# Mutating a minibinder against a hemerythrin domain-containing protein

The binder covers a mostly helical surface on a hemerythrin domain-containing protein from a Deltaproteobacteria bacterium. The surface combines a patch of nonpolar and small residues with several arginines and a few acidic side chains. The binder has 83 residues and meets it mainly through its third and fourth helices.

Target sequence: MRPRLLPTPAAAPSPLQALLDCHERIRRFCGGMLLLCEQPDPDDPRVVNTAERVARYLRVGLALHAQDEDESVTPRLLALALPDELLAALATQQDEHVTIEALRCEVVLGLERVVSHHTALPVVSMGHLTPLLLSHIDAEERLIFPHIPRLPQDEQQAILRELLARRQSP

Starting binder sequence: MKSLKELSKELKKIADYIKKSGDSKSQIKGVNELFKKVIEKFDTESALEFFLIFLDFHDSLPPEVKKVASEKREKILKSFRKK

The two are predicted to dock like this:
């Protein structure tokens, strides 16, 4: 019998693929929020378990991904001569990150209360966050991410190294 | 009509098969079996079980298996949103 190979943290072949992998995780946990909105019974152990896992993702994983974009990707794109469409997309991204951060904090707080005290699920804030996140990452993939491969290879590799380093530090 | 307890045991057995399998074709077969059982029950609780099963190990799956798992997740969510 061959031993099962657990992948080491899958080294994405590029920063673009690493960011797309992060967006898959966002879509997955948005699915979790949609399910919580459909069955918001705080006494169901599966609802509480799902709330705990969504809260952890929003607290840690989503915050790390926002840092990837704000600290590693956007500054490098802004250093290029930009088409007007990209500049407008980056401005919209920045505005949406502010709103997403506020909703992220509100949803995390509400979900942590569900876990600790079995209170009502934060269905209103999840209902606002979920469609905003989904439309936000769709726009990034259409309008911003296609420009990442246009960066010099050493800049692309620097982005990837920064993404990986961010996840290795507490 | 299967009870939720019996369905949960079946889903966990299939999840264990997927986790322990060494090849992507067997893993895809497992994902499709899991999806079929969730769709047969077609309620929020079985959708939650599917979601929870994949939260822990989705990122460790081969790309072709991840693609199938994501497609099945989206089909469940679409069917669920229609009610």
């Amino acid at each position: 019998m061959r031993p099962r190979l657990l992948p080491t943290p899958a080294a994405a072949p590029s920063p673009l693929q690493a960011l797309l992998d992060c967006h898959e995780r966002i879509r997955r946990f948005c699915g979790g929020m949609l399910l919580l909105c459909e069955q918001p019974d705080p006494d169901d152990p599966r609802v509480v378990n799902t709330a705990e896992r969504v809260a952890r993702y929003l607290r840690v994983g989503l915050a790390l991904h926002a840092q990837d974009e704000d600290e590693s990707v956007t500054p490098r794109l802004l250093a290029l001569a930009l088409p007007d469409e990209l500049l407008a997309a980056l401005a919209t991204q920045q505005d949406e990150h502010v709103t997403i951060e506020a909703l992220r904090c509100e949803v995390v707080l509400g979900l942590e209360r569900v876990v600790s005290h079995h209170t009502a699920l934060p269905v209103v804030s999840m209902g606002h966050l979920t469609p905003l996140l989904l439309s936000h990452i769709d726009a990034e993939e259409r309008l911003i991410f296609p420009h990442i491969p246009r960066l010099p290879q050493d800049e692309q590799q620097a982005i990837l190294r920064e993404l990986l380093a961010r996840r290795q530090s507490p | 009509m299967k009870s939720l307890k019996e369905l949960s045991k079946e889903l966990k057995k299939i999840a264990d098969y997927i986790k322990k399998s060494g090849d992507s074709k067997s893993q895809i077969k497992g994902v499709n079996e899991l999806f079929k059982k969730v769709i047969e029950k077609f309620d929020t609780e079985s959708a939650l079980e599917f979601f929870l099963i994949f939260l822990d190990f989705h990122d460790s799956l081969p790309p072709e298996v991840k693609k199938v798992a994501s497609e099945k997740r989206e089909k469940i969510l679409k069917s669920f949103r229609k009610k």

Every structure and effect described here comes from computational prediction, not measurement. Each design is compared with its parent, the best design up to that point.

## Glutamate 49 to tyrosine

If the binder is edited by changing glutamate 49 to tyrosine, it is predicted to bind the target far less strongly. In the parent, Glu49 on helix 3 forms a salt bridge with the target's Arg46. Tyrosine removes the charge and adds bulk, and either could be responsible, but the variant cannot be placed reliably enough to tell.

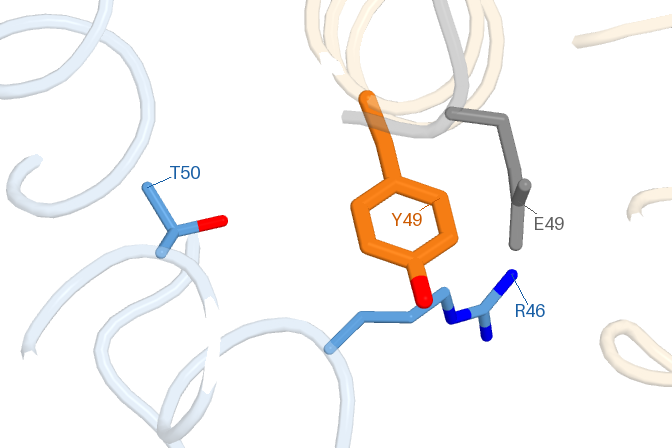
Glutamate 49 to tyrosine laid onto the parent's pose, with the old side chain gray, the new one orange and target residues Arg46 and Thr50 blue. Throughout, dashed lines are the polar contacts of just the one model drawn; the text follows the consensus of the predictions, so the two can differ.

## Glycine 22 to alanine and aspartate 59 to asparagine

Changing glycine 22 to alanine and aspartate 59 to asparagine likely disfavors complex formation by a wide margin. Both are binder loop residues. Gly22 makes no consistent contact, while Asp59 pairs with the target's Arg25 and Arg28. Losing that charge is the more obvious suspect, but no dependable complex emerges, and a cost from stiffening the glycine loop cannot be excluded.

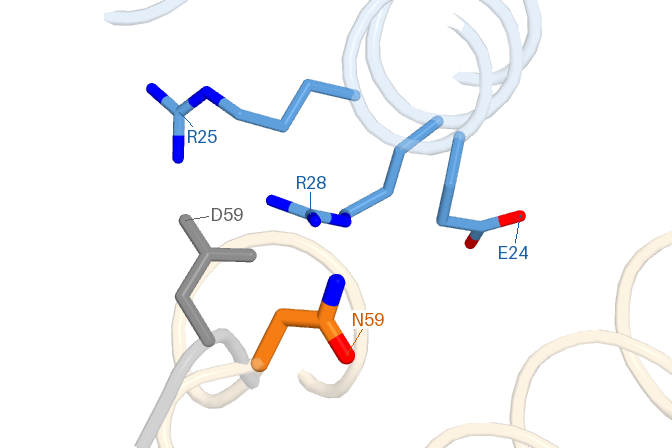
Aspartate 59 to asparagine laid onto the parent's pose, beside target residues Glu24, Arg25 and Arg28.

## Leucine 52 to tryptophan and aspartate 59 to glutamate

For the variant with leucine 52 to tryptophan and aspartate 59 to glutamate, the prediction is much worse binding. Leu52, on helix 3, rests against the target's Arg46, Asn49 and Thr50. Tryptophan may be too large there, and glutamate, though still acidic, may reach too far for the target's Arg25 and Arg28. The binding mode is uncertain, and the two effects cannot be separated.

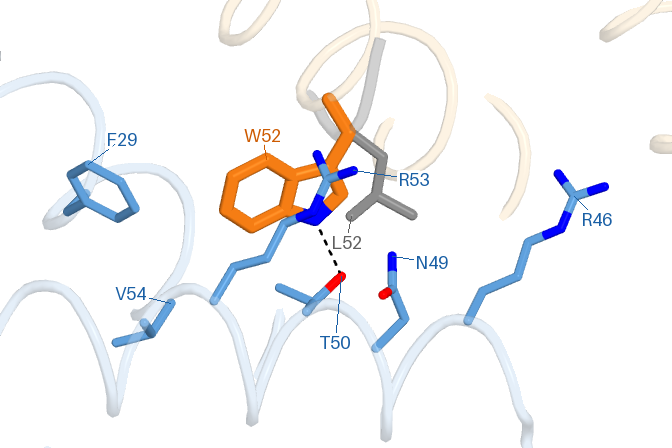
Leucine 52 to tryptophan, with target residues including Arg46, Asn49, Thr50 and Arg53.

## Glutamate 49 to glutamine

Swapping glutamate 49 to glutamine is expected to leave a far weaker binder. Glutamine has nearly the same shape but cannot form the salt bridge with the target's Arg46, and the model finds no convincing placement. Since glutamine and tyrosine both fare badly, lost charge is a likelier explanation than size.

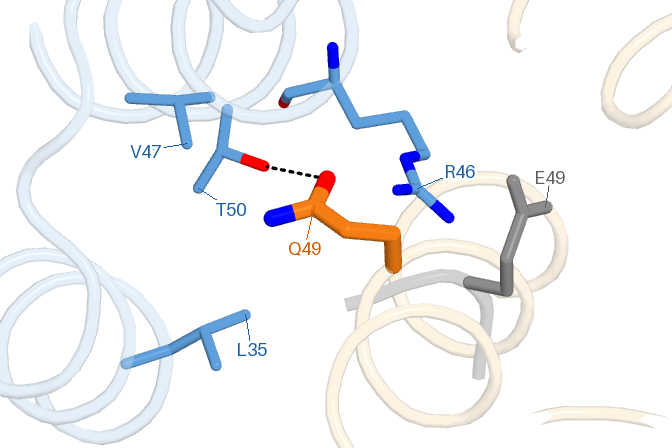
Glutamate 49 to glutamine, with target residues Leu35, Arg46, Val47 and Thr50.

## Leucine 52 to glutamate

With the mutation leucine 52 to glutamate, the binder is predicted to bind far less strongly. Although Leu52 touches the target's Arg46, it does so through packing, which also extends to the target's Asn49 and Thr50. A carboxylate may be costly to bury there, though the new contacts are too uncertain to confirm this.

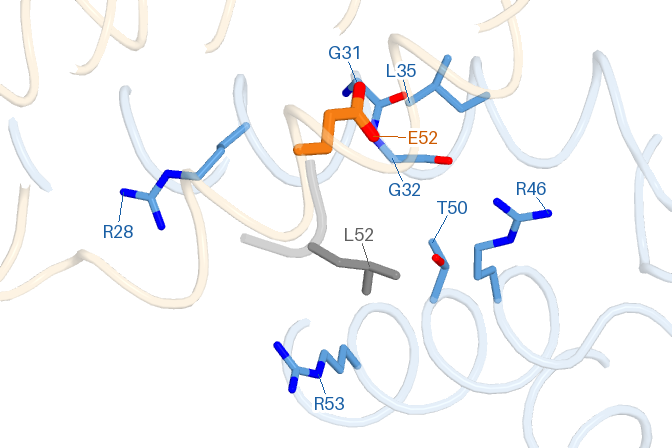
Leucine 52 to glutamate laid onto the parent's pose, with target residues including Arg46, Thr50 and Arg53.

## Leucine 55 to aspartate

Changing leucine 55 to aspartate likely favors complex formation. On helix 3, Leu55 lies against the target's Phe29 and Arg53, whereas Asp55 forms salt bridges with the target's Arg28 and Arg53. Between these arginines, a negative charge seems worth more than nonpolar contact. The binder's Phe51 also gains contact with target Arg28, while its Leu77 loses target Leu35. This design becomes the parent.

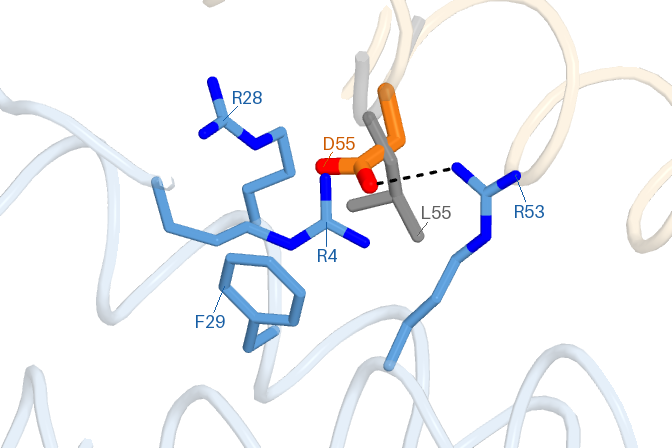
Leucine 55 to aspartate, with target residues Arg4, Arg28, Phe29 and Arg53.

## Aspartate 59 to tryptophan

The aspartate 59 to tryptophan variant is modelled as binding the target much worse. A large neutral ring cannot replace the salt bridges to the target's Arg25 and Arg28, and no clear docking arrangement remains. This mutation isolates position 59, and it suggests that changing Asp59 contributes to the two earlier paired losses.

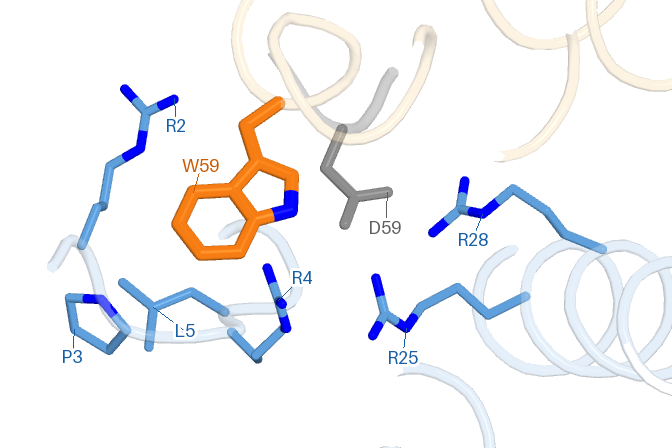
Aspartate 59 to tryptophan laid onto the parent's pose, with target residues including Arg25 and Arg28.

## Phenylalanine 51 to glutamate and arginine 81 to glutamine

Swapping phenylalanine 51 to glutamate and arginine 81 to glutamine is expected to give a much weaker binder. Phe51 on helix 3 covers the target's Arg28, Phe29, Gly32 and Thr50, and Arg81 on helix 4 touches the target's Leu34. Glycine leaves room on a helix surface for a flat ring, so a charge there is plausibly the greater problem. Neither mutation is tested alone, however, and the variant's placement is unreliable.

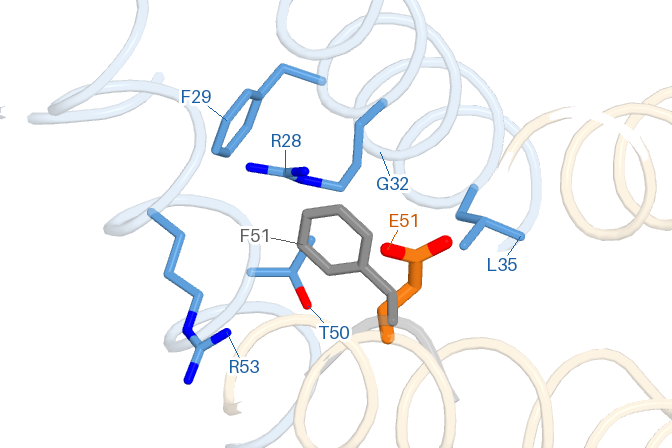
Phenylalanine 51 to glutamate, with target residues including Arg28, Phe29, Gly32 and Thr50.

## Leucine 48 to valine

If the mutation is leucine 48 to valine, the binder is predicted to hold the target far less strongly. From helix 3, Leu48 reaches the target's Leu35, Gln39, Arg46 and Thr50, whereas the valine variant yields no trustworthy complex. Valine is also nonpolar, but it is shorter and less favorable in a helix, so reach or helix stability may matter here.

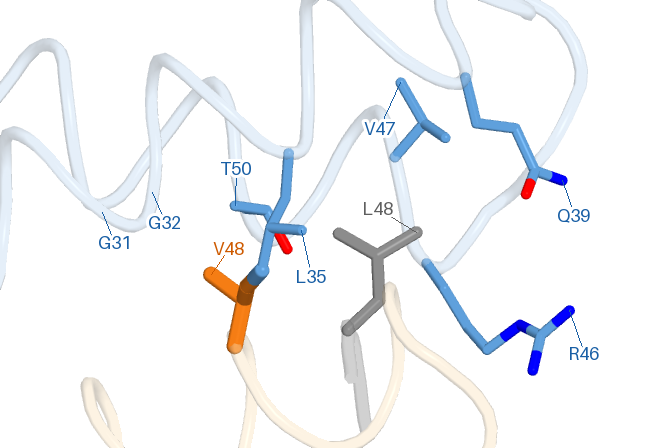
Leucine 48 to valine, with target residues including Leu35, Gln39, Arg46 and Thr50.

## Glutamate 45 to lysine and phenylalanine 80 to isoleucine

Together, glutamate 45 to lysine and phenylalanine 80 to isoleucine likely favor complex formation. Glu45 on helix 3 sits near the like charge of the target's Asp44, and Lys45 instead lies against the target's Gln39. On helix 4, Ile80 keeps the phenylalanine's contact with target Glu38 but gives up target Leu35, which the binder's Leu77 regains. The binder's Asp55 also adds packing against target Arg53. Relief of repulsion is a reasonable explanation, though either mutation could supply the gain. Both pass into the new parent.

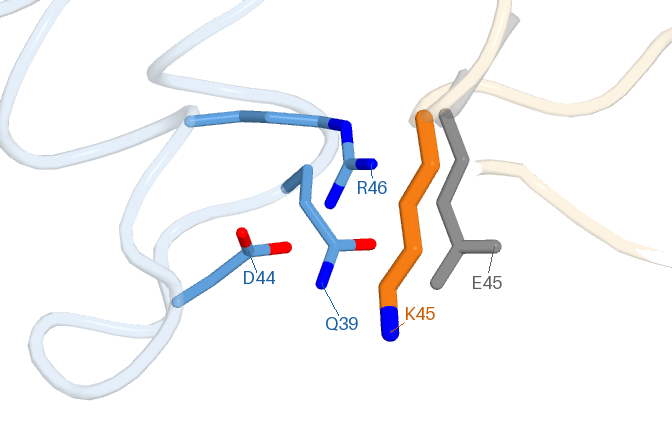
Glutamate 45 to lysine, with target residues Gln39, Asp44 and Arg46.

## Lysine 45 to histidine and leucine 52 to histidine

For lysine 45 to histidine with leucine 52 to histidine, the computed result is far worse binding. His45 trades contact with the target's Gln39 for a hydrogen bond to its Asp44. His52 still touches the target's Arg46, Asn49 and Arg53, but it loses a backbone hydrogen bond to Arg53 and replaces packing on target Thr50 with a hydrogen bond. These polar contacts may be poor substitutes for leucine's fit, although they do not fully explain so large a drop.

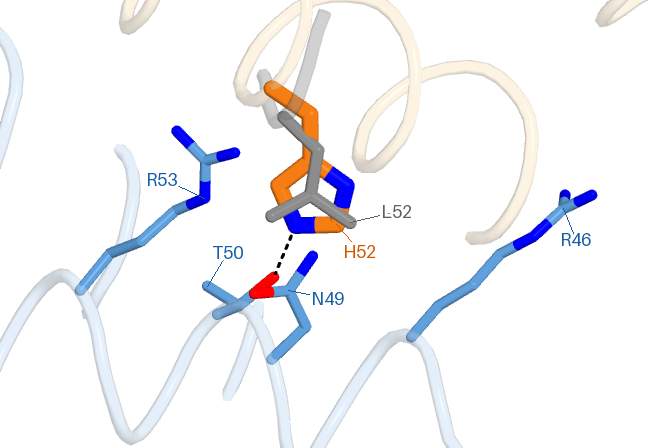
Leucine 52 to histidine, with target residues Arg46, Asn49, Thr50 and Arg53.

## Lysine 5 to arginine and aspartate 56 to tyrosine

Swapping lysine 5 to arginine and aspartate 56 to tyrosine leaves a far weaker binder in the prediction. Lys5 on helix 1 has no regular partner on the target, and arginine preserves its charge. Asp56 on helix 3 forms a salt bridge with the target's Arg53, which tyrosine cannot do. That loss is the likelier cause, but the mutations come together and the bound arrangement is unresolved.

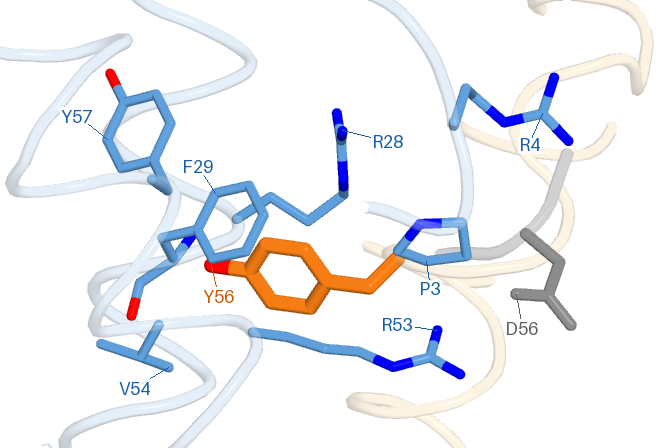
Aspartate 56 to tyrosine laid onto the parent's pose, with target residues including Phe29, Arg53 and Tyr57.

## Aspartate 55 to tyrosine and arginine 73 to histidine

If the binder takes aspartate 55 to tyrosine and arginine 73 to histidine, it is predicted to bind less strongly. Tyr55 leans on the target's Phe29 and Arg53, much like the original leucine, and gives up the salt bridge to Arg53. His73 on helix 4 stays against target Arg28 but loses the bridge to target Glu24. The binder's Ile80 also gains target Leu35, and its Leu48 loses target Arg46. Either broken charge pair could account for the decline.

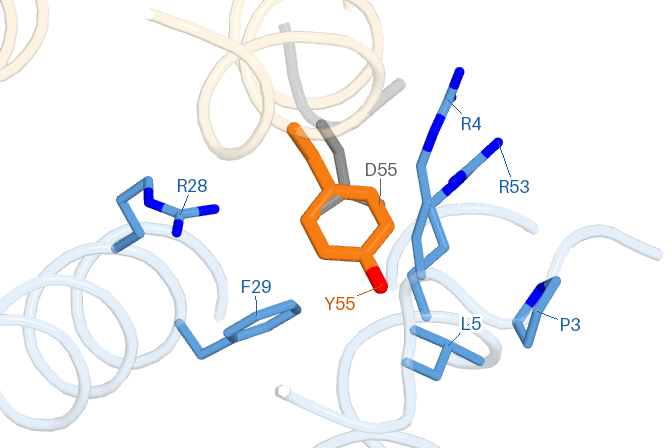
Aspartate 55 to tyrosine, with target residues including Arg28, Phe29 and Arg53.

## Phenylalanine 57 to leucine

Changing phenylalanine 57 to leucine likely leaves complex formation about the same. Neither side chain at this loop position consistently touches the target. The binder's Phe51 and Ile80 gain contact with target Leu35, while its Asp59 loses the salt bridge to target Arg28, and these shifts may offset each other. The parent is kept.

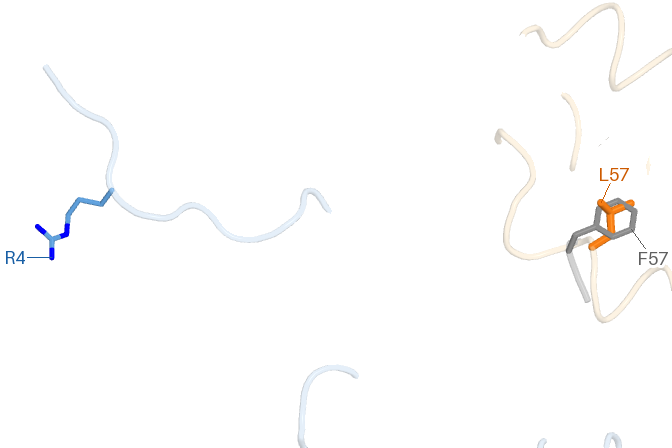
Phenylalanine 57 to leucine, with target residue Arg4.

## Leucine 52 to glutamine

The leucine 52 to glutamine variant is predicted to bind worse. Leu52 spans the target's Arg46, Asn49, Thr50 and Arg53, of which Gln52 retains only Asn49. The binder also loses the salt bridge from Glu49 to target Arg46 and the packing of Asp55 against target Arg53, which its Phe51 now touches. As with the other replacements here, the result fits a preference for a medium-sized nonpolar side chain.

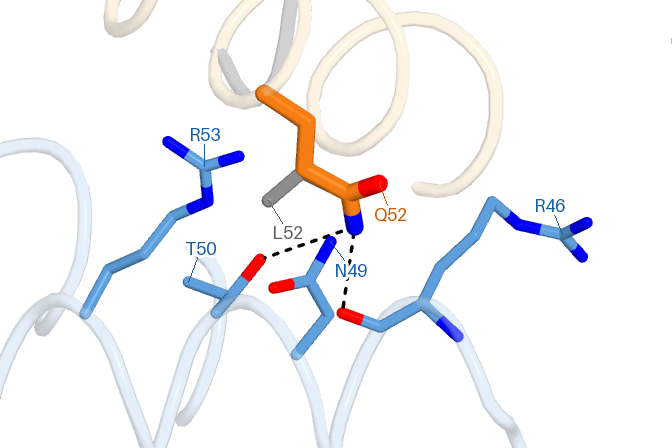
Leucine 52 to glutamine, with target residues Arg46, Asn49, Thr50 and Arg53.

## Phenylalanine 42 to glycine

Swapping phenylalanine 42 to glycine is expected to make a far stronger binder. The position lies in the loop before helix 3 and has no lasting target contact with either residue. The binder's Thr44 gains contact with target Leu35, and its Glu49 loses the salt bridge to target Arg46. These contacts do not explain the size of the gain. One possibility is that a more flexible loop lets helix 3 settle better. This design becomes the parent.

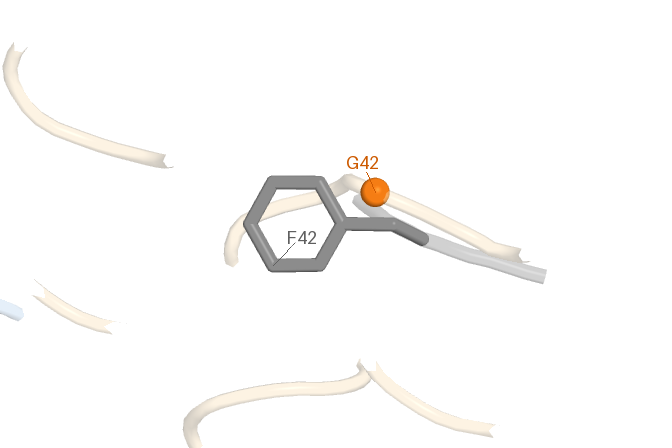
Phenylalanine 42 to glycine, with no target residue near enough to be drawn.

## Leucine 4 to aspartate

With leucine 4 to aspartate, the binder is predicted to bind about as strongly as before. Leu4 on helix 1 rests against the target's Arg46, which Asp4 only grazes, and the binder's Lys45 picks up contact with that arginine. The leucine's contact therefore seems dispensable. The mutation is not carried forward.

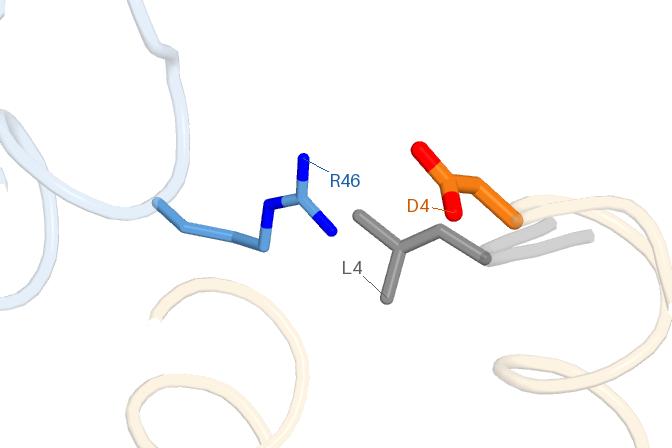
Leucine 4 to aspartate, with target residue Arg46.

## The best design

The best design combines phenylalanine 42 to glycine, glutamate 45 to lysine, leucine 55 to aspartate and phenylalanine 80 to isoleucine. It is predicted to bind far better than the starting binder, and its interface is modelled with confidence.

Final binder sequence: MKSLKELSKELKKIADYIKKSGDSKSQIKGVNELFKKVIEKGDTKSALEFFLIFDDFHDSLPPEVKKVASEKREKILKSIRKK

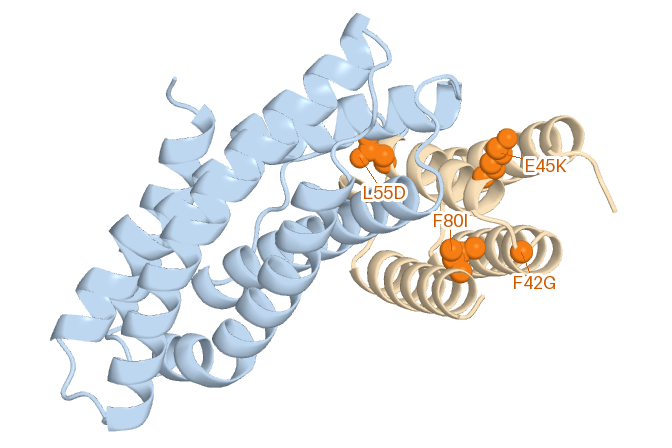
The whole final complex, with the target pale blue, the binder pale orange and the side chains that differ from the start shown as orange spheres.

## What this target wants from a binder

The predictions favor a nonpolar core on helix 3, where Leu48, Phe51 and Leu52 cover the target's Phe29, Gly32, Leu35 and Thr50. Avoid shortening Leu48 to valine or making position 52 polar. Tryptophan at 52 and glutamate at 51 also look unfavorable, though each appears only alongside another mutation.

Beside that core, the predictions favor aspartates at binder positions 55, 56 and 59, facing the target's Arg25, Arg28 and Arg53. The evidence is most direct for 55 and 59. Placement matters, since an acid improves predicted binding at 55 and sharply reduces it at 52. The binder's Glu49 is also worth keeping, because neutral replacements fare badly in the starting binder, even though its salt bridge is absent from the best design.

At the acidic edges, the favored design pairs its Lys45 with target Asp44 and its Arg73 with target Glu24, while its Ile80 rests against target Glu38. None of these is tested alone. Binder positions 4 and 57 tolerate the changes tried. Glycine at 42 is strongly favored over phenylalanine, so the loop leading into helix 3 deserves attention even where it does not touch the target.